The target is a copper-binding protein from Pseudomonadaceae.

Target sequence: MSGMNMGDTTKEPAQVQAQTATASGTVKAVDPAKGTVTISHGAVPSLKWPAMTMAFAASQEQLESVEVGEKVTFEFKAEGMNASILNITKAE

Starting nanobody, numbered sequentially along the chain: QLQLQESGPGLVKPSETLSLTCTVSGGPVTVEDTANGWIRQPPGKGLEWIGHIFDSGRTYYEPSLENRVTISVDTSKNQFSLKLSSVTAADTAVYYCARKDFMYGVEHRGQGTLVTVSS

Folding the sequences together gives this model.
């Protein structure tokens, strides 16, 4: 959402320049109703992010492709502190 | 219950440093898998993300602001802060402190404080 509606802003996300990055981690939860996958991932040096457990927005197809406990490698788009999966694959 | 409250001067002169503090109550300022940070809303515009500081102390700033922004934490006062240097009229905005809980994808946001940059 690029503009602001003054009467309807209670949960509007902040507008930011998007950045992409790659990370690896273990799937801790999948929530199809919210459209998120929670991953305990290693540091993301390109964004200077520490290792942490974080929810990422994902498509239903992406959510169906992974399971809790699974190790994954993924590319994501970060817009401030919000992140969404661009691609996600199983790691052996 | 967690609460965040902004404080600081409402008026800053051009070229000076805007300095705000967020006081956290109802919980510690540093929590695993969270980050504290700042967003702002210039008059008649959308919300703009400024940056966050992670529980580890690492910072992540909006690239266009990175050279002017410092976010820091004072655990002894249960506060975190924003310093934005070399301000211009474009930095006039309502400033909100916020906490992102990454595990649940939830953001807690303060009530906001207007900072006007004016000569």
């Amino acid at each position: 959402m690029s503009g602001m509606n003054m009467g309807d802003t209670t949960k509007e996300p902040a507008q930011v320049q998007a950045q992409t990055a790659t990370a690896s981690g273990t799937v801790k939860a999948v929530d199809p109703a919210k459209g998120t996958v929670t991953i305990s991932h290693g540091a993301v040096p390109s964004l200077k992010w520490p290792a942490m457990t974080m929810a990422f927005a994902a498509s239903q197809e992406q959510l169906e492709s992974v399971e809790v406990g699974e190790k994954v490698t993924f590319e994501f788009k970060a817009e401030g502190m919000n992140a969404s999966i661009l691609n996600i694959t199983k790691a052996e | 219950q967690l609460q965040l409250q902004e404080s600081g001067p409402g008026l800053v002169k051009p070229s000076e440093t805007l300095s705000l503090t967020c006081t956290v109550s109802g919980g510690p300022v540093t929590v695993e898998d969270t980050a504290n940070g700042w967003i702002r809303q210039p008059p008649g515009k959308g919300l703009e993300w400024i940056g966050h500081i992670f529980d580890s102390g690492r910072t992540y700033y909006e690239p266009s602001l990175e050279n002017r922004v410092t976010i820091s934490v004072d655990t002894s006062k249960n506060q975190f802060s924003l310093k934005l240097s070399s301000v211009t009229a474009a930095d006039t905005a309502v400033y909100y402190c916020a906490r992102k809980d990454f595990m649940y994808g939830v953001e807690h946001r303060g009530q906001g404080t207007l900072v006007t940059v004016s000569s």

All structures and binding effects here are predictions, and none of these binders has been made or assayed.

The first variant carries K100R in the binder's CDR3, and the predicted effect is neutral. Like lysine, arginine lies against target M81 and hydrogen-bonds to target N82, so the two long, basic side chains appear interchangeable. The starting design remains the baseline.

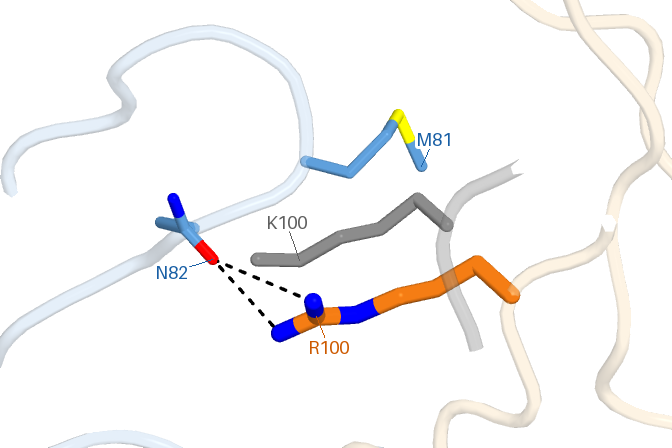
K100R with target M81 and N82, showing the old side chain in gray, the new one in orange and target residues in blue. Only one of the repeated predictions is pictured each time, with dashes for its possible hydrogen bonds; a bond that most other predictions lack is treated as absent in the text.

R58M, in CDR2, also has a neutral predicted effect. Arginine touches target P50, while methionine spreads across target K48, W49 and P50. The broader contact brings no evident advantage, and R58 stays.

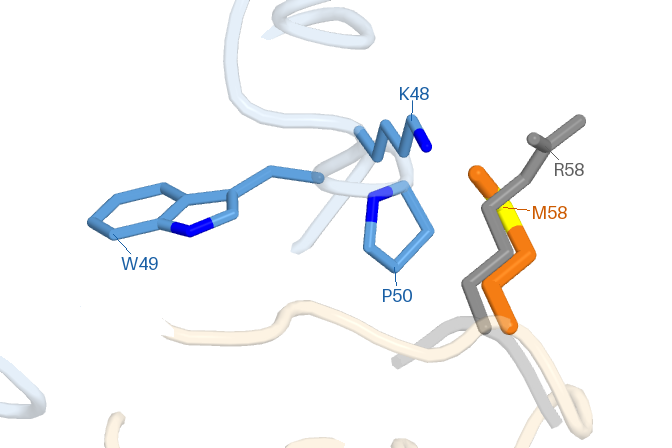
R58M beside target K48, W49 and P50.

For S56F+G105K, the predicted effect is strongly negative. In the baseline, S56 rests against target P50 and G105 in CDR3 has no lasting contact; the variant cannot be placed reliably on the target. Phenylalanine may crowd the proline, or losing glycine may strain CDR3, but the pair does not separate these possibilities. Both are dropped.

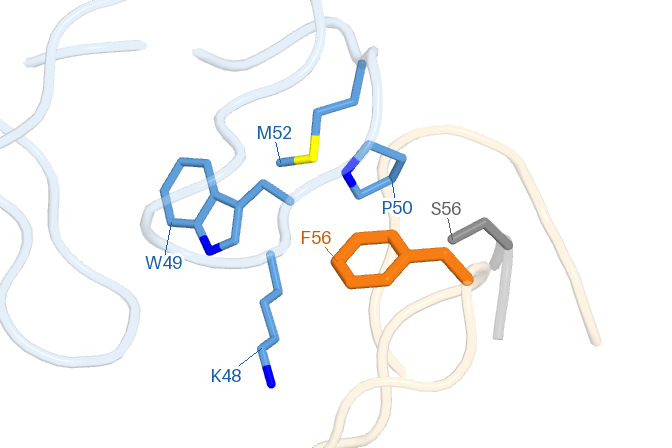
S56F near target K48, W49, P50 and M52.

R58S has a positive predicted effect. Arginine's contact with target P50 gives way to a hydrogen bond from serine to the backbone of target K48, and binder framework residue W49 now meets target M81. A small polar side chain may fit this stretch of backbone more comfortably than a long one. R58S enters the baseline.

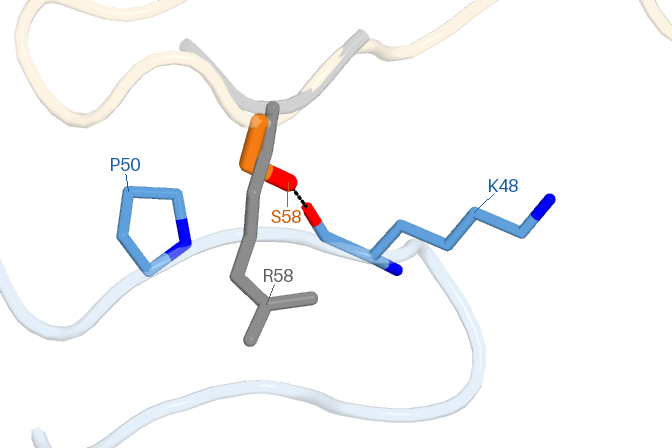
R58S with target K48 and P50.

With S58F, the predicted effect is negative. The ring lies against target W49 and P50 but cannot make serine's hydrogen bond to K48. As with methionine, added nonpolar contact seems a poor substitute for a small polar group, so S58 is kept.

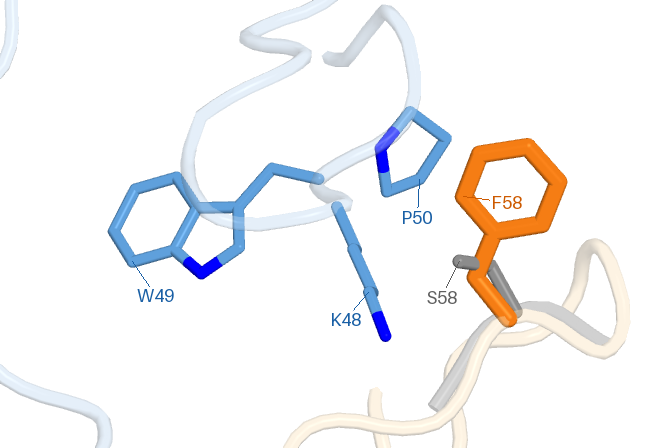
S58F alongside target K48, W49 and P50.

Y60L, in CDR2, comes out neutral in the prediction. Tyrosine hydrogen-bonds to target Q19 and touches target L47, W49, G80 and M81, whereas leucine reaches only target K48. Binder W49 also loses target G80 and M81, and the S58 hydrogen bond disappears. The contacts do not explain why these losses cost so little. The baseline keeps Y60.

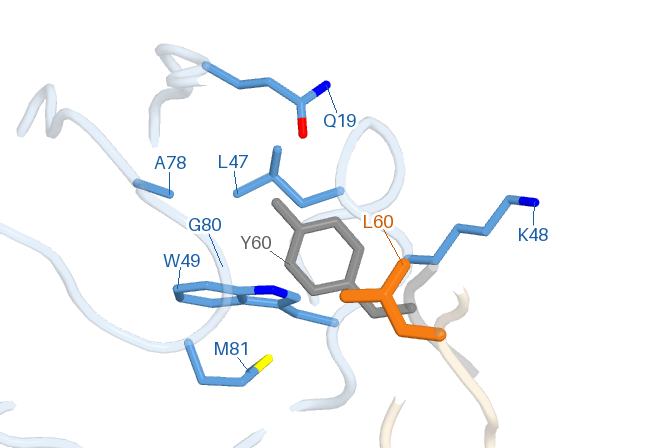
Y60L among target Q19, L47, K48, W49, G80 and M81.

The predicted effect of D33N+M103I is negligible. In CDR1, asparagine keeps aspartate's hydrogen bond to the backbone of target T53, though not its packing, and in CDR3 isoleucine touches T53 as methionine does. Binder W49 loses target M81, and the S58 bond again vanishes without penalty, suggesting that it is not the whole reason for serine's advantage. Neither mutation is adopted.

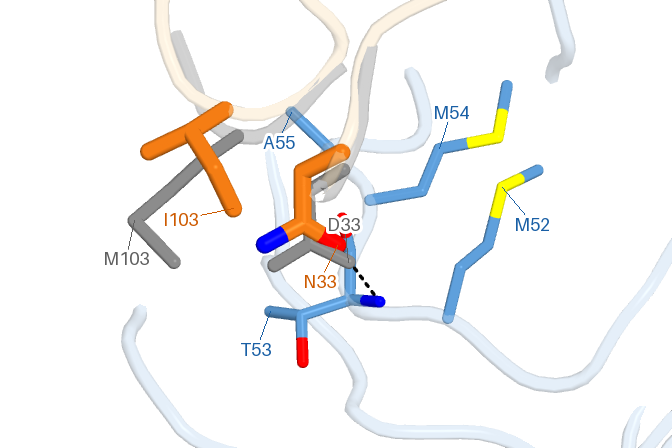
D33N+M103I along target M52, T53, M54 and A55.

K100P+F102L has a large negative predicted effect, and no dependable binding arrangement emerges. Baseline F102 sits among target M52, M54 and M81, with a main-chain hydrogen bond to target A55, while K100 engages M81 and N82. Leucine may fill this methionine cluster poorly, or proline may distort CDR3. Either could be responsible, and the pair is discarded.

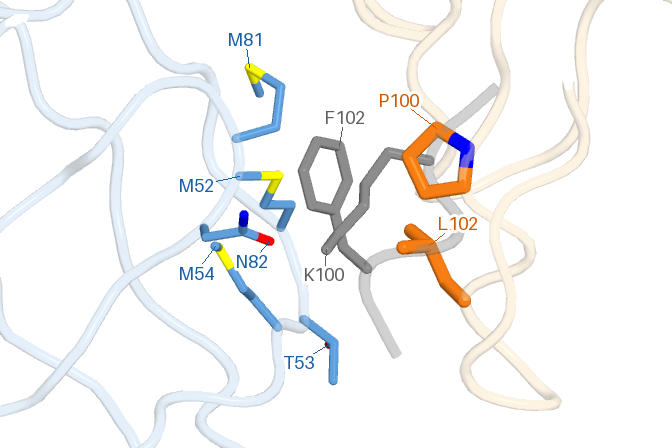
K100P+F102L laid onto the baseline pose, with target M52, T53, M54, M81 and N82.

For F54Y+F102I, the prediction is again strongly negative. F54 in CDR2 normally lies in a nonpolar patch around target W49, P50 and M52, but the variant's position is too uncertain to assign contacts. Burying a hydroxyl there could be costly, as could removing the ring at 102. This pair and the previous one both replace F102, which suggests its importance without isolating it. Both phenylalanines stay.

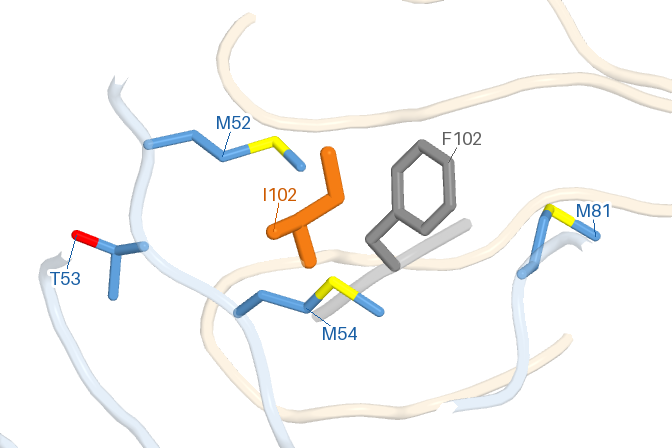
F102I with target M52, T53, M54 and M81.

Y60V+K100I leaves predicted binding about the same. Valine trades tyrosine's contacts for one with target K48, isoleucine keeps target M81 but cannot hydrogen-bond to N82, and binder W49 loses M81. Neither side-chain hydrogen bond appears essential. The baseline is unchanged.

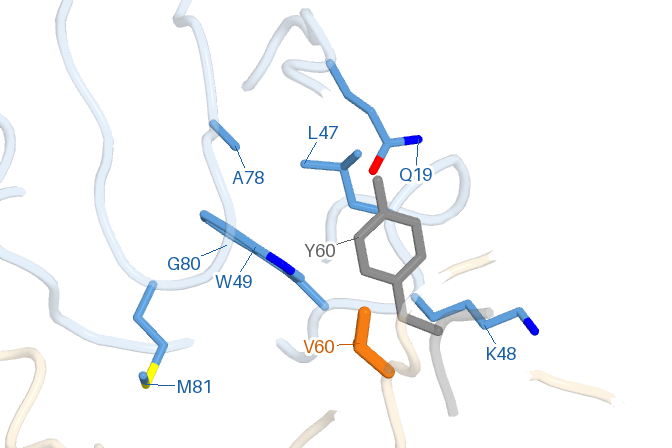
Y60V near target Q19, L47, K48, W49, G80 and M81.

S58R+E107Q gives a negative predicted effect. Arginine returns to target P50 at the expense of the bond to K48, while position 107 loses a marginal contact with target K11. Undoing the favorable R58S could account for the result, although a contribution from E107Q is not excluded. Neither is carried forward.

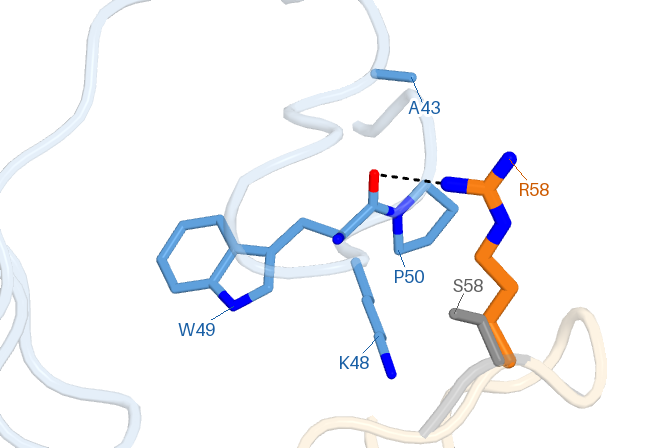
S58R with target A43, K48, W49 and P50.

The predicted effect of E107D is neutral. The shorter acid grazes target M1 and M6 instead of K11, and binder Y60 adds packing against target Q19. Position 107 seems peripheral, and glutamate is retained.

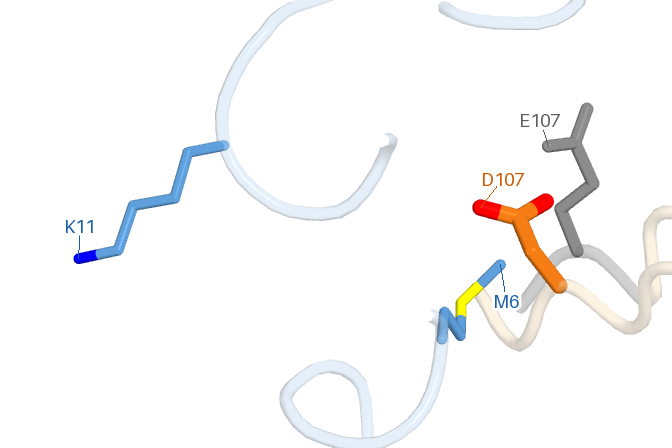
E107D with target M6 and K11.

For D33G, the predicted effect is negative. Glycine loses both the packing against target T53 and the hydrogen bond to its backbone, and binder S58 loses its bond to target K48. Since asparagine is tolerated here, the likely requirement is a side chain able to hydrogen-bond to that strand. D33 stays.

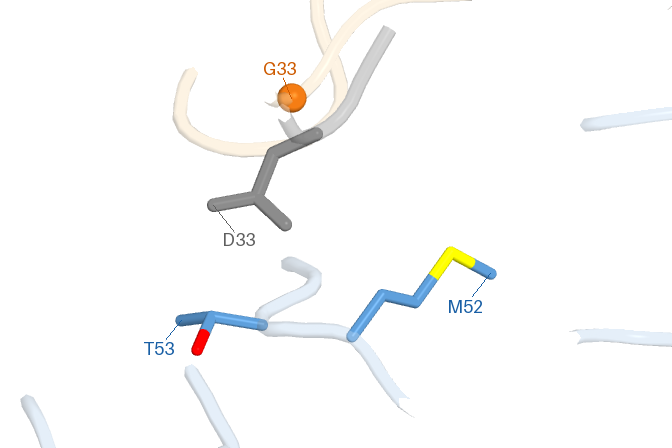
D33G beside target M52 and T53.

D55Y+M103E has a strongly positive predicted effect. Where D55 in CDR2 has no stable contact, tyrosine lies against target P50 and hydrogen-bonds to the backbone of target A51. E103 keeps methionine's contact with target T53 and adds a hydrogen bond between their main chains. Binder D33 also gains packing with target M52, and binder Y60 with target Q19.

An aromatic ring is a good partner for proline, and main-chain pairing suits an exposed strand, so either mutation or both may drive the gain. They join the baseline together.

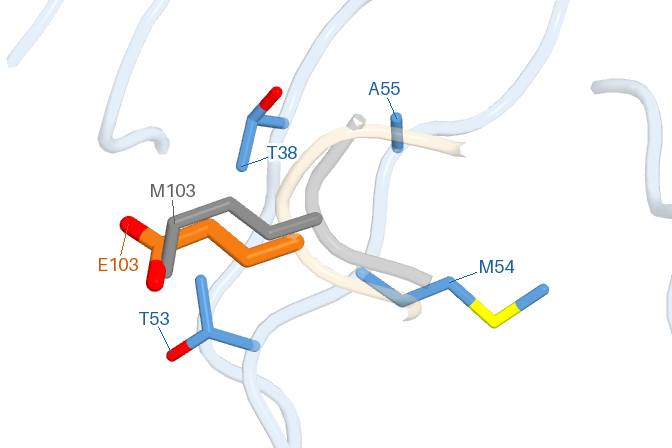
M103E with target T38, T53, M54 and A55.

With V106K, in CDR3, the predicted effect is positive. Neither valine nor lysine touches the target consistently. Elsewhere, binder W49 loses target V16, and binder E62 loses a hydrogen bond to the backbone of target Q17. These contacts do not account for the gain, which might come from an indirect influence on the loop. The baseline takes on K106.

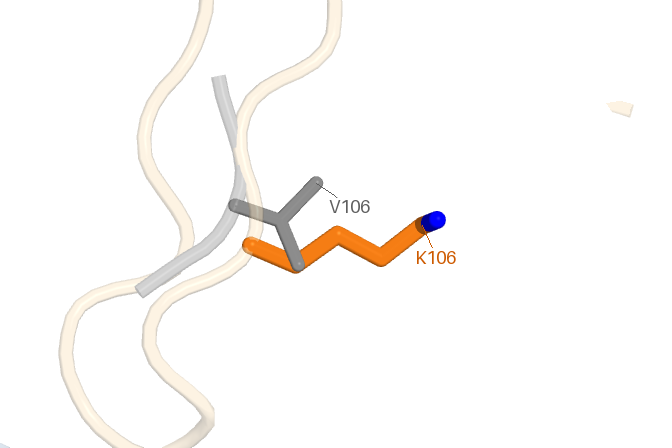
V106K, with no target residue close enough to draw.

D33N on its own is predicted to be neutral. Asparagine preserves the packing and backbone hydrogen bond at target T53 but loses M52. Binder W49 and E62 recover the contacts just lost, and W49 adds a main-chain bond to target Q15, all without clear benefit. The charge at 33 appears dispensable, though the baseline keeps aspartate.

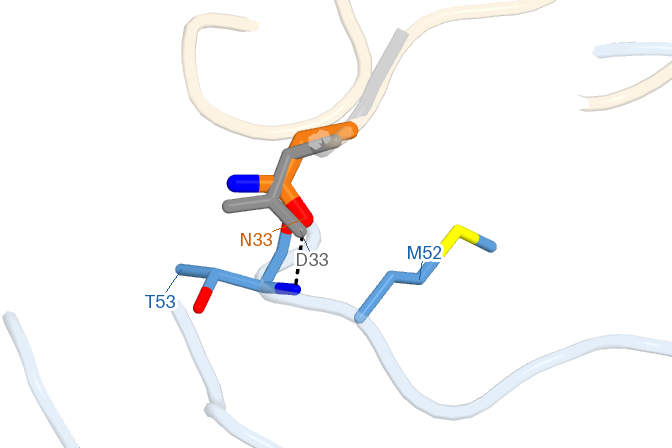
D33N next to target M52 and T53.

H52Y, in CDR2, has a negative predicted effect. Tyrosine touches target M81 as histidine does, but the binder shifts on the target: its F54 and Y60 pick up M81, and Y60 loses its packing against target Q19. The larger ring may push the interface into a less favorable arrangement. H52 is retained.

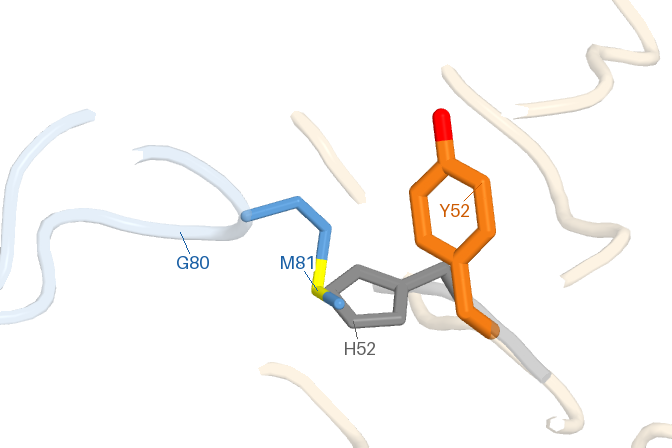
H52Y with target G80 and M81.

The best design overall is R58S+D55Y+M103E+V106K. Its interface is modelled with confidence, and the predicted effect relative to the start is strongly positive.

Final sequence: QLQLQESGPGLVKPSETLSLTCTVSGGPVTVEDTANGWIRQPPGKGLEWIGHIFYSGSTYYEPSLENRVTISVDTSKNQFSLKLSSVTAADTAVYYCARKDFEYGKEHRGQGTLVTVSS

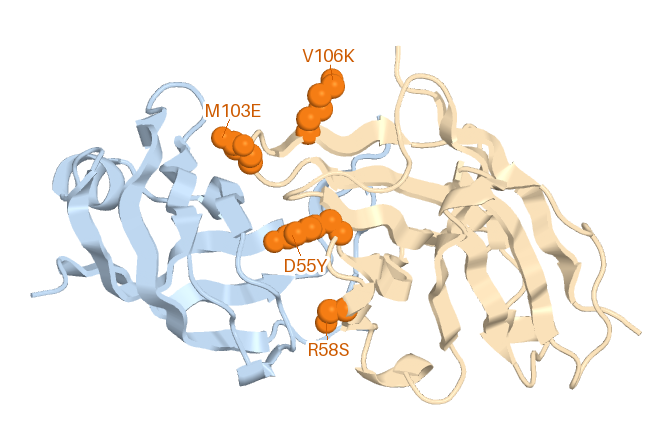
The final complex, with the target in pale blue, the binder in pale orange and side chains that differ from the start as orange spheres.

The predictions favor a binder that covers this target's nonpolar patches with aromatic rings and hydrogen-bonds to the neighboring backbone. Binder F102 occupies the cluster of target M52, M54 and M81, F54 covers target W49, P50 and M52, and H52 meets target M81. Around these, the preferences are a small polar serine at 58, aspartate or asparagine at 33 facing target T53, and Y55 together with E103, which reach the backbone of target A51 and T53. Lysine is favored over valine at 106 despite making no steady contact, while binder positions 60, 100 and 107 tolerate some change.

The predictions argue against bulky residues at binder position 58, glycine at 33 and tyrosine at 52. They most strongly disfavor S56F+G105K, K100P+F102L and F54Y+F102I, though only as pairs. Extra contacts alone do not reliably improve predicted binding.